# Shaping a nanobody against a bacterial PTS sugar transporter subunit IIA

The nanobody covers a surface of the bacterial PTS sugar transporter subunit IIA made mostly of two loops and the helices beside them. Charged side chains, hydrophobic side chains and exposed backbone all lie within this patch.

Target sequence: MRIHDYLPLTLVNANLTGTQPTSVLTELSQMIADSNEELDATRVLTVLEERERLGSTGIGNGIAIPHSKLPGLRSVILAVGRSAAGIDFDSMDGEPTHIFFVIVAPEDSVGVHLSLLARISALAEDEDVCKAMIRSKSDEDLRNTIIEADERNGD

Starting nanobody: QVQLVESGGGLVQAGGSLRLSCAASGFTSSDLILAWYRQAPGKEREWVAAIMTSLGVTRYADSVKGRFTISRDNAKNTVYLQMNSLKPEDTAVYYCNVRTRDRSGDTINYWGQGTQVTVSA

Predicted complex (target, then binder):
């Protein structure tokens, strides 16, 4: 699988405006709900916040991977947001988080969401890729940076 | 009740090795970021390494990269810090840490009691 199969441009926002964890997750939850008429933004936000309370998903190098299962969902949804200024997300390395990969998955999902998490984690190991994502200028630029880096990692 | 218990500290000569353990209990999720910190006398506590236990993603401070390895034993909810090629500047009390958030979004830190590592010249 590849990230491009799960990341339409409508689920990429290179210009998040929130300055705190809750406001950033609210923006991303609304974006997911806007592109999926059967989803309610409050439900999405609730499951993401509940997951974050168990421990931060900030994995370092400016990246977080907020994720949760969402009852009633039929397929995995990936959304990406960028904060140019960065926010304090309690990241593993203590640095600000700029790029948020949000994954919501069906309650009975076992394979696809784990594969997406692994591919995103691999992107986060490359500091040059992380810097390029942080410096992206538009939704298209951010999406292309992610897809090209994922293509370089191969199958 | 949440508990973090470190073990494995001791005295070792420069160039030697030690393996620290952190046993985590009382957490409701198996998907934690568990970190090691250290504090040398007269210095601020500094981050050393972390692991996200569900994915095995690891991060290291520059000062320990290539010498320390963080790992996990899934069967025992235990995280290890394997410390190789130890130097006198690695002398510190080593702490295990997990961070969660309350319902207001405020960070809750859980710390172990610490284990002393002393590296002699």

All structures and binding changes here are computed, and none is confirmed by measurement. Each trial makes one or two replacements in the binder's parent sequence, the best design so far, and is compared with it.

## Trial 1

Q: Is binding lost with L55D and R99M?

A: Yes, predicted binding declines sharply. In the parent sequence, Leu55 in CDR2 rests against target Leu117, and Arg99 in CDR3 hydrogen-bonds to the backbone of target Asp90 and Ser91. The variant cannot be placed reliably on the target. Aspartate puts charge at a hydrophobic contact and methionine cannot donate those hydrogen bonds, so either could be responsible. Both are dropped.

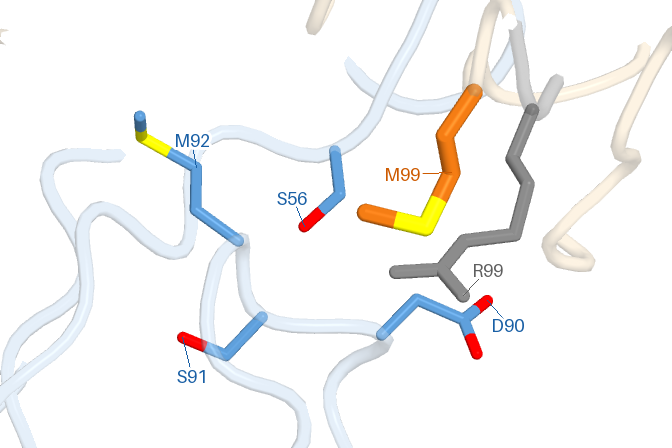
R99M is laid onto the parent's pose near target Ser56, Asp90, Ser91 and Met92, with the old side chain gray, the new one orange and target residues blue. Here and below, any dashes link polar atoms that lie close in one sampled model; some don't hold up in repeat predictions, and the text doesn't count them.

## Trial 2

Q: Is it correct to say that the R99H variant outperforms the parent sequence?

A: No, predicted performance is on par. His99 trades arginine's backbone hydrogen bonds for a hydrogen bond and packing with target Asp90, which may compensate. Binder Thr100 also leaves target Leu54, and binder Arg101 loses its bond to the target's Phe89 backbone. Arg99 stays.

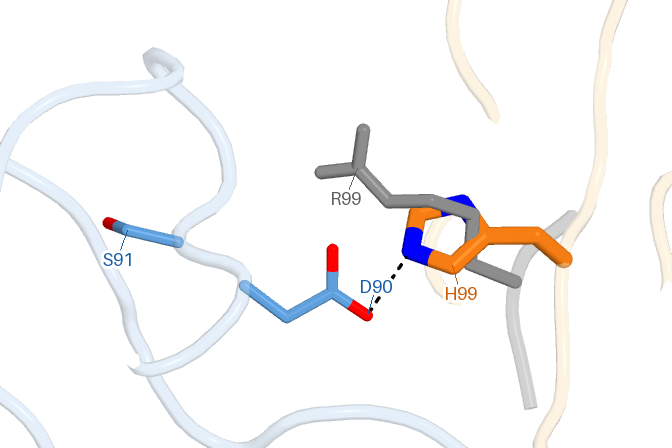
R99H is shown with target Asp90 and Ser91.

## Trial 3

Q: Suppose R101M and R103K were present. Would the nanobody become a poorer binder?

A: Yes, it is predicted to be a far poorer one. In the parent's CDR3, Arg101 forms a salt bridge with target Asp90, hydrogen-bonds to the backbone of target Arg53 and Phe89, and lies against Arg53. Binder Arg103 only grazes Arg53. The variant has no dependable pose. Losing Arg101 seems the likelier cause, though neither replacement is tested alone. Neither is kept.

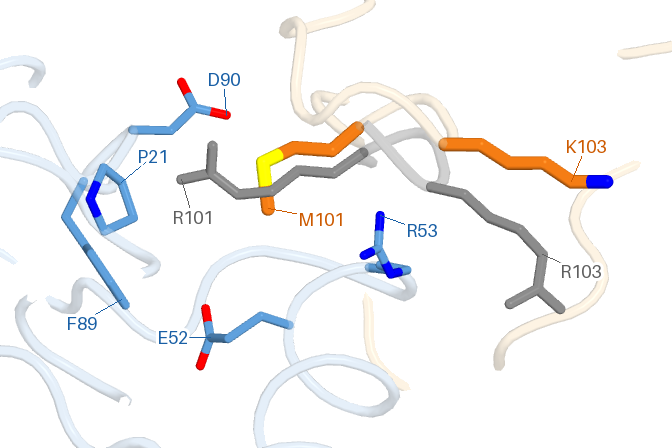
R101M and R103K are shown with target Pro21, Glu52, Arg53, Phe89 and Asp90.

## Trial 4

Q: What happens to binding if I introduce T107R?

A: Predicted binding increases. Thr107 in CDR3 hydrogen-bonds to target Asp90, whereas arginine lies along Asp90 and forms a salt bridge with target Asp88. A long, positive side chain appears to suit this acidic loop. The gain comes even though binder Trp47 loses contact with target Met92, and binder Leu55 with target Leu117. T107R joins the parent sequence.

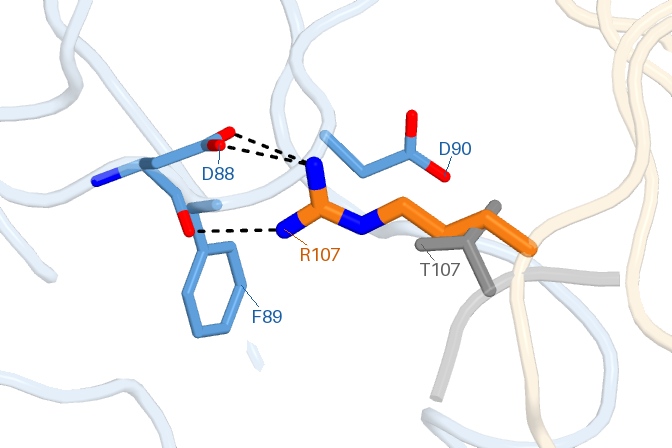
T107R is shown with target Asp88, Phe89 and Asp90.

## Trial 5

Q: R101N with R107Y: keep or toss, binding-wise?

A: Toss; modelled binding worsens greatly, and no convincing pose emerges. In the parent sequence, Arg101 pairs with target Asp90 and Arg107 with target Asp88. Neutral asparagine and tyrosine cannot form these salt bridges, which probably explains the decline, although their separate shares are unknown.

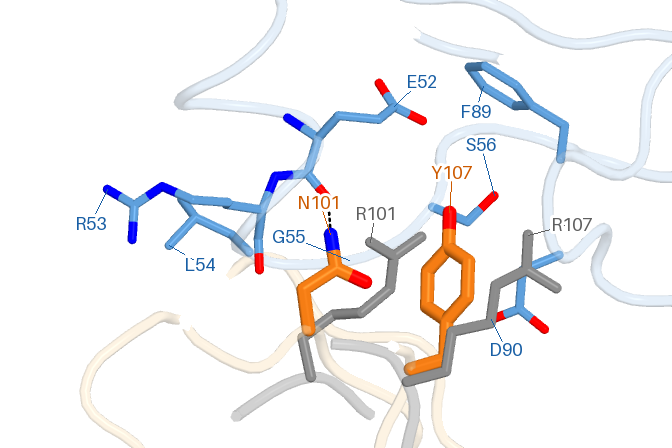
R101N and R107Y are shown with target Glu52 through Ser56, Phe89 and Asp90.

## Trial 6

Q: What consequence does G105S have for binding?

A: Binding is predicted to become weaker. Glycine and serine at this CDR3 position both merely brush target Arg53, and binder Leu55 regains target Leu117, so the contacts do not explain the loss. Glycine may allow a loop shape that serine disfavors. Gly105 stays.

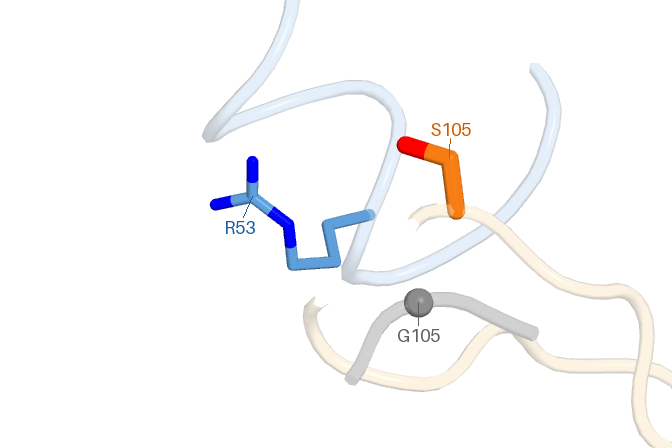
G105S is shown with target Arg53.

## Trial 7

Q: Is binding lost with R59Y?

A: Yes, computed binding falls steeply. Arg59 in CDR2 hydrogen-bonds to the backbone of target Ile59, leans on target Met92 and forms a salt bridge with target Glu125. With tyrosine, no reliable complex is found. A rigid, neutral ring may fit poorly where a flexible, charged chain lies. Arg59 stays.

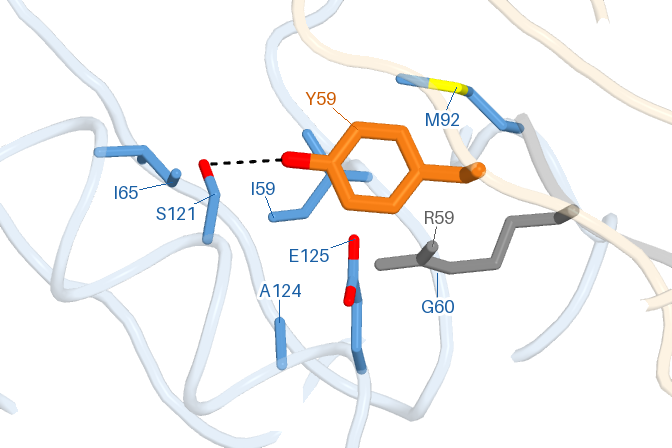
R59Y is shown with target residues including Ile59, Met92, Ala124 and Glu125.

## Trial 8

Q: Is it correct to say that the R99N variant outperforms the parent sequence?

A: No, it is predicted to underperform by a wide margin. Binder Arg99 now forms a salt bridge with target Asp90, bonds to the backbone of target Ser91 and Met92, and packs against Met92. The variant lacks a trustworthy pose. Asparagine may have too little reach or bulk. Since histidine is tolerated in the starting design, charge alone may not explain the loss. Arg99 stays.

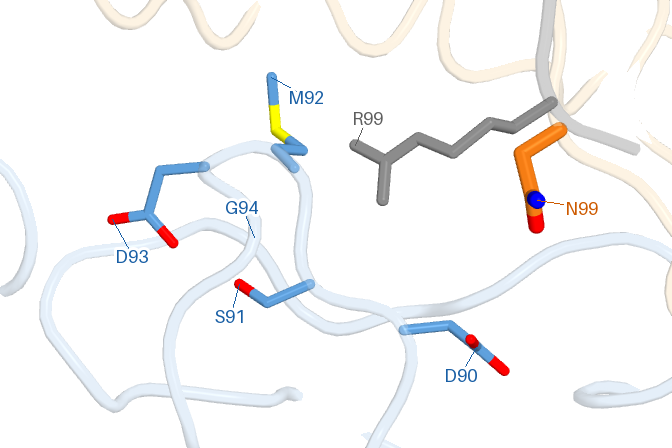
R99N is shown with target Asp90 through Gly94.

## Trial 9

Q: Suppose I51L and R59T were present. Would the nanobody bind more poorly?

A: Yes, it is expected to be a poorer binder. In CDR2, position 51 hardly touches target Met92 with either side chain. Binder Thr59 still packs against Met92 but lacks arginine's links to target Ile59 and Glu125, while binder Leu55 regains target Leu117. The missing polar contacts are a plausible cause, though I51L could also contribute. Both replacements are dropped.

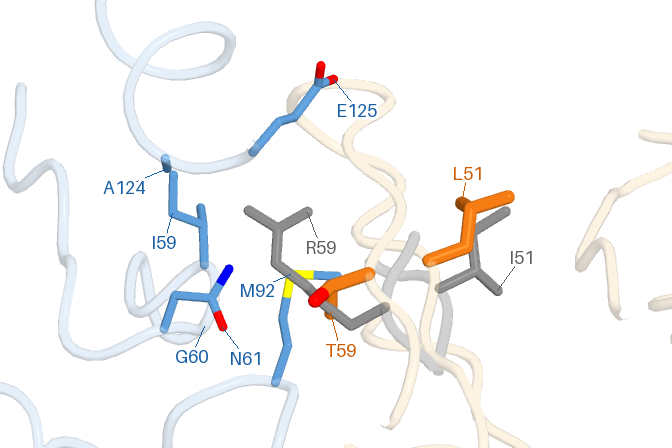
R59T and I51L are shown with target residues including Ile59, Met92 and Glu125.

## Trial 10

Q: What happens to binding if I introduce R99S and R107S?

A: Predicted binding decreases greatly. The two CDR3 arginines hold target Asp88, Asp90 and the nearby backbone, whereas the serines scarcely reach the target. Binder Trp47 recovers target Met92, and binder Arg101 its bond to the target's Phe89 backbone, without making up the difference. Serine is probably too short and lacks useful charge, though the two effects cannot be separated. Both arginines stay.

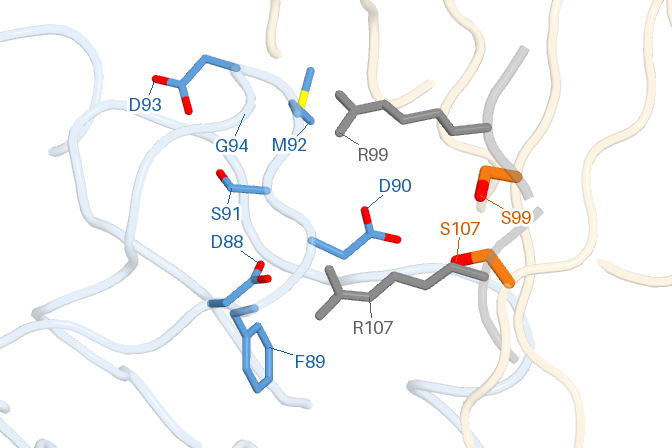
R99S and R107S are shown with target Asp88 through Gly94.

## Trial 11

Q: S29N with I108L: keep or toss, binding-wise?

A: Keep; predicted binding improves. Ser29 in CDR1 only skims target Leu54, while the longer asparagine hydrogen-bonds to its backbone. Position 108 in CDR3 has no lasting target contact before or after. Binder Arg101 gains a bond to the target's Glu52 backbone and packing against Leu54, while binder Arg59 loses its salt bridge with target Glu125. Asn29 offers the more visible explanation, but Leu108 could act indirectly. Both enter the parent sequence.

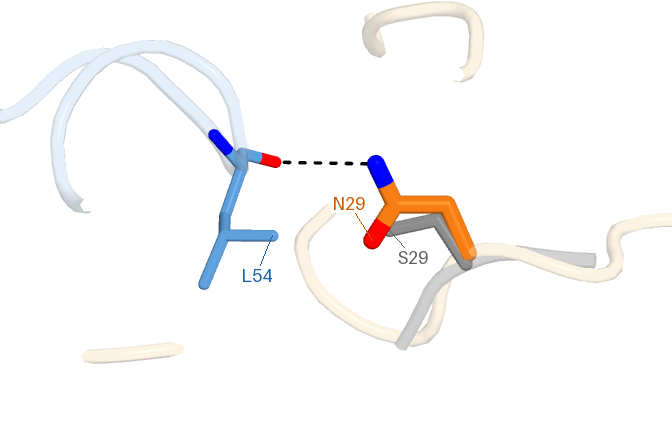
S29N is shown with target Leu54.

## Trial 12

Q: What consequence does R107N have for binding?

A: Modelled binding becomes much weaker. Binder Arg107 holds target Asp88 by a salt bridge and a bond to its backbone, and lies against target Asp90. Asparagine makes only glancing contact with Asp90, and binder Arg101 slips off target Leu54. Together with T107R, this single replacement suggests that length and positive charge matter here. Arg107 stays.

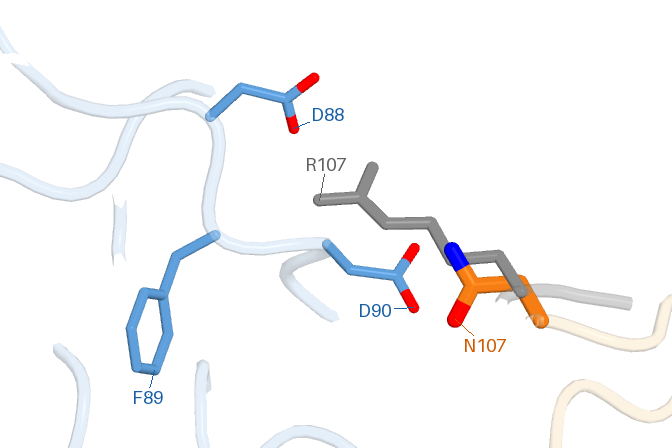
R107N is shown with target Asp88, Phe89 and Asp90.

## Trial 13

Q: Is binding lost with M52L?

A: No, it is predicted to be preserved. Met52 in CDR2 sits against target Thr57, Ile59 and Met92, while leucine keeps only the last of these. That hydrophobic contact may be enough. With no clear gain, the parent sequence is unchanged.

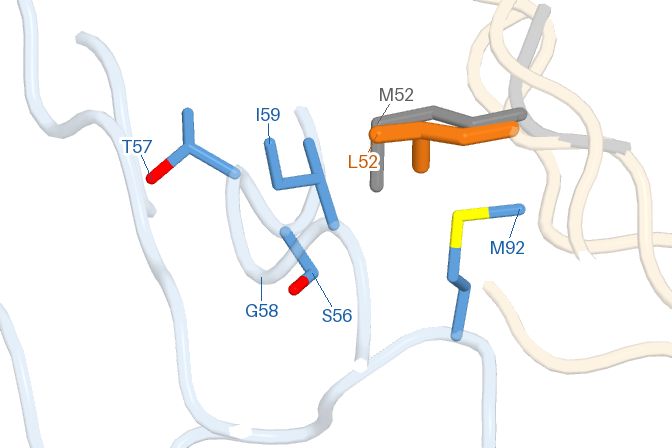
M52L is shown with target Ser56 through Ile59 and Met92.

## Trial 14

Q: Is it correct to say that the D31H variant outperforms the parent sequence?

A: Yes, it is predicted to outperform it. In the starting design, Asp31 in CDR1 bonds with target Arg51 and His67, but in the current parent it simply rests against target Leu54. Histidine does the same, so the contacts leave the gain unexplained. A largely neutral ring may be a better neighbor for leucine than a carboxylate is. D31H is carried forward.

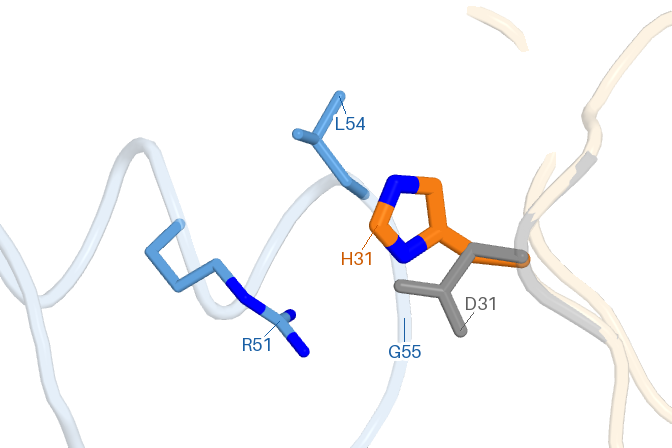
D31H is shown with target Arg51, Leu54 and Gly55.

## Trial 15

Q: Suppose T58R were present. Would the nanobody become a poorer binder?

A: No, it is expected to be about as good as before. Threonine and arginine at this CDR2 position both just graze target Met92, and the added charge apparently finds no partner. Thr58 stays.

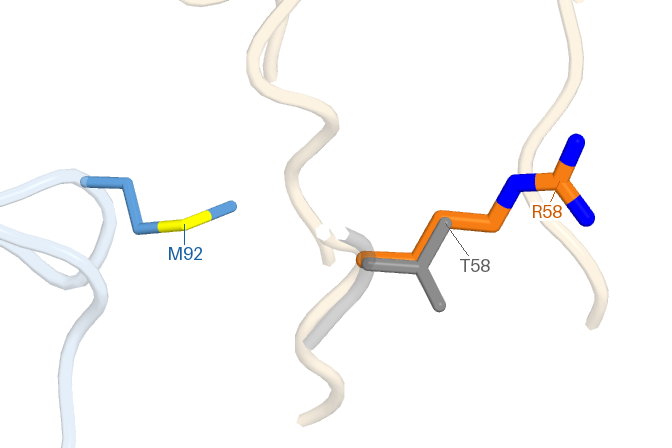
T58R is shown with target Met92.

## Trial 16

Q: What happens to binding if I introduce S30T and T58R?

A: Predicted binding stays about level. Position 30 in CDR1 has no persistent target contact with either side chain, and binder position 58 still only brushes target Met92. Binder Arg101 gains packing against target Arg53, while binder Ser54 loses a hydrogen bond to target Arg51. These shifts may be minor or may cancel. Neither replacement is adopted.

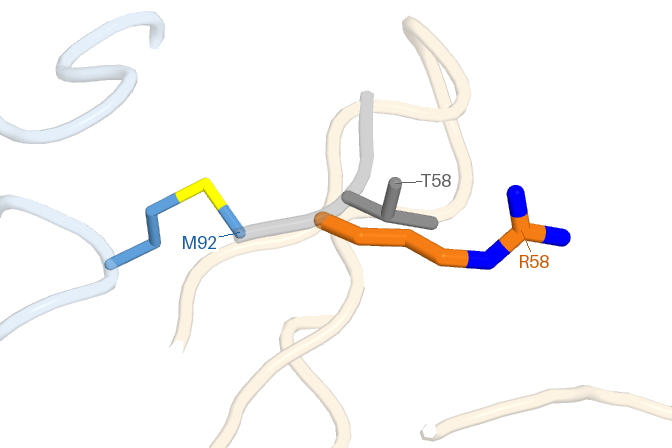
T58R is shown beside target Met92.

## Trial 17

Q: S104E: keep or toss, binding-wise?

A: Either; computed binding is essentially unaffected. Ser104 in CDR3 has only faint contact with target Arg53. Glutamate could in principle pair with that arginine, but its contact is just as faint. The parent sequence retains Ser104.

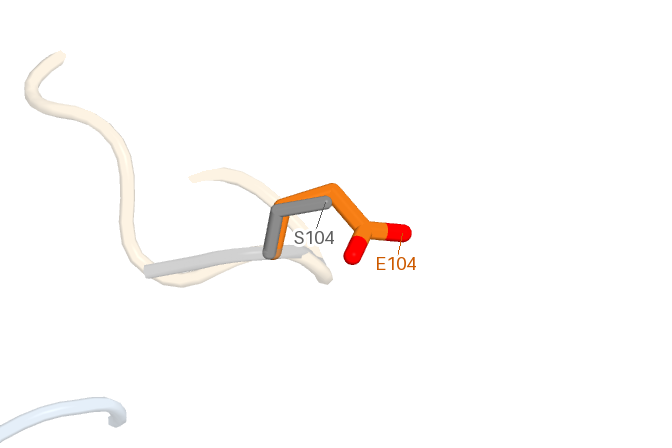
S104E is shown with no target residue close enough to be drawn.

## Trial 18

Q: What consequence do T58R and S104E together have for binding?

A: Little or none; predicted binding is about the same. Binder Arg58 and Glu104 remain at the fringe of target Met92 and Arg53 respectively, like the residues they replace. Binder Arg101 picks up packing against Arg53 without evident benefit. The parent sequence stands.

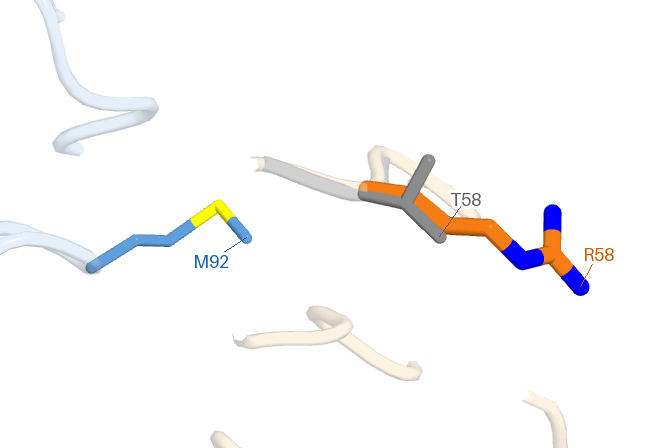
T58R is shown near target Met92.

## The resulting design

The best design carries S29N, D31H, T107R and I108L. It is predicted to bind far better than the starting nanobody, and its interface is modelled with confidence.

Final sequence: QVQLVESGGGLVQAGGSLRLSCAASGFTNSHLILAWYRQAPGKEREWVAAIMTSLGVTRYADSVKGRFTISRDNAKNTVYLQMNSLKPEDTAVYYCNVRTRDRSGDRLNYWGQGTQVTVSA

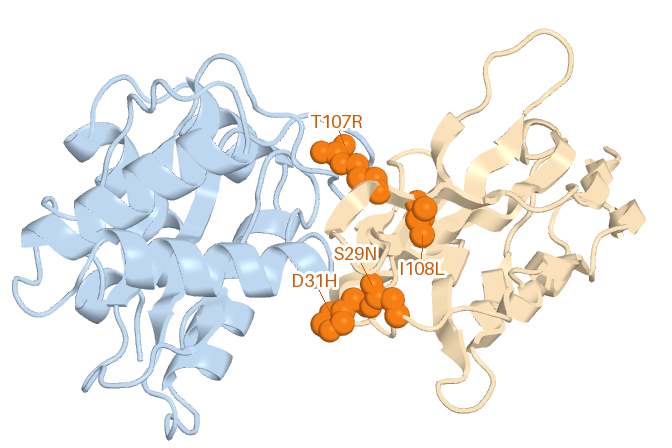
The whole final complex is shown with the target pale blue, the binder pale orange and the side chains that differ from the start as orange spheres.

## What this target wants from a binder

The predictions favor CDR3 arginines at 99, 101 and 107, facing the target's acidic loop around Asp88 and Asp90, where they combine salt bridges with hydrogen bonds to backbone. The case is clearest at 107. Histidine is tolerated at 99 in the starting design, and the evidence for 101 comes only from paired replacements.

In CDR2, they favor arginine at 59, reaching the backbone of target Ile59, and accept methionine or leucine at 52 against target Met92. Binder Ile33, Ala50 and Val57 also surround Met92 but are untested. In CDR1, they favor His31 and Asn29 beside target Leu54, the latter tested only with Leu108.

The predictions argue against asparagine or serine at binder positions 99 and 107, tyrosine and probably threonine at 59, and serine in place of Gly105. Adding charge at the fringe positions 58 and 104, where it finds no partner, brings no expected gain.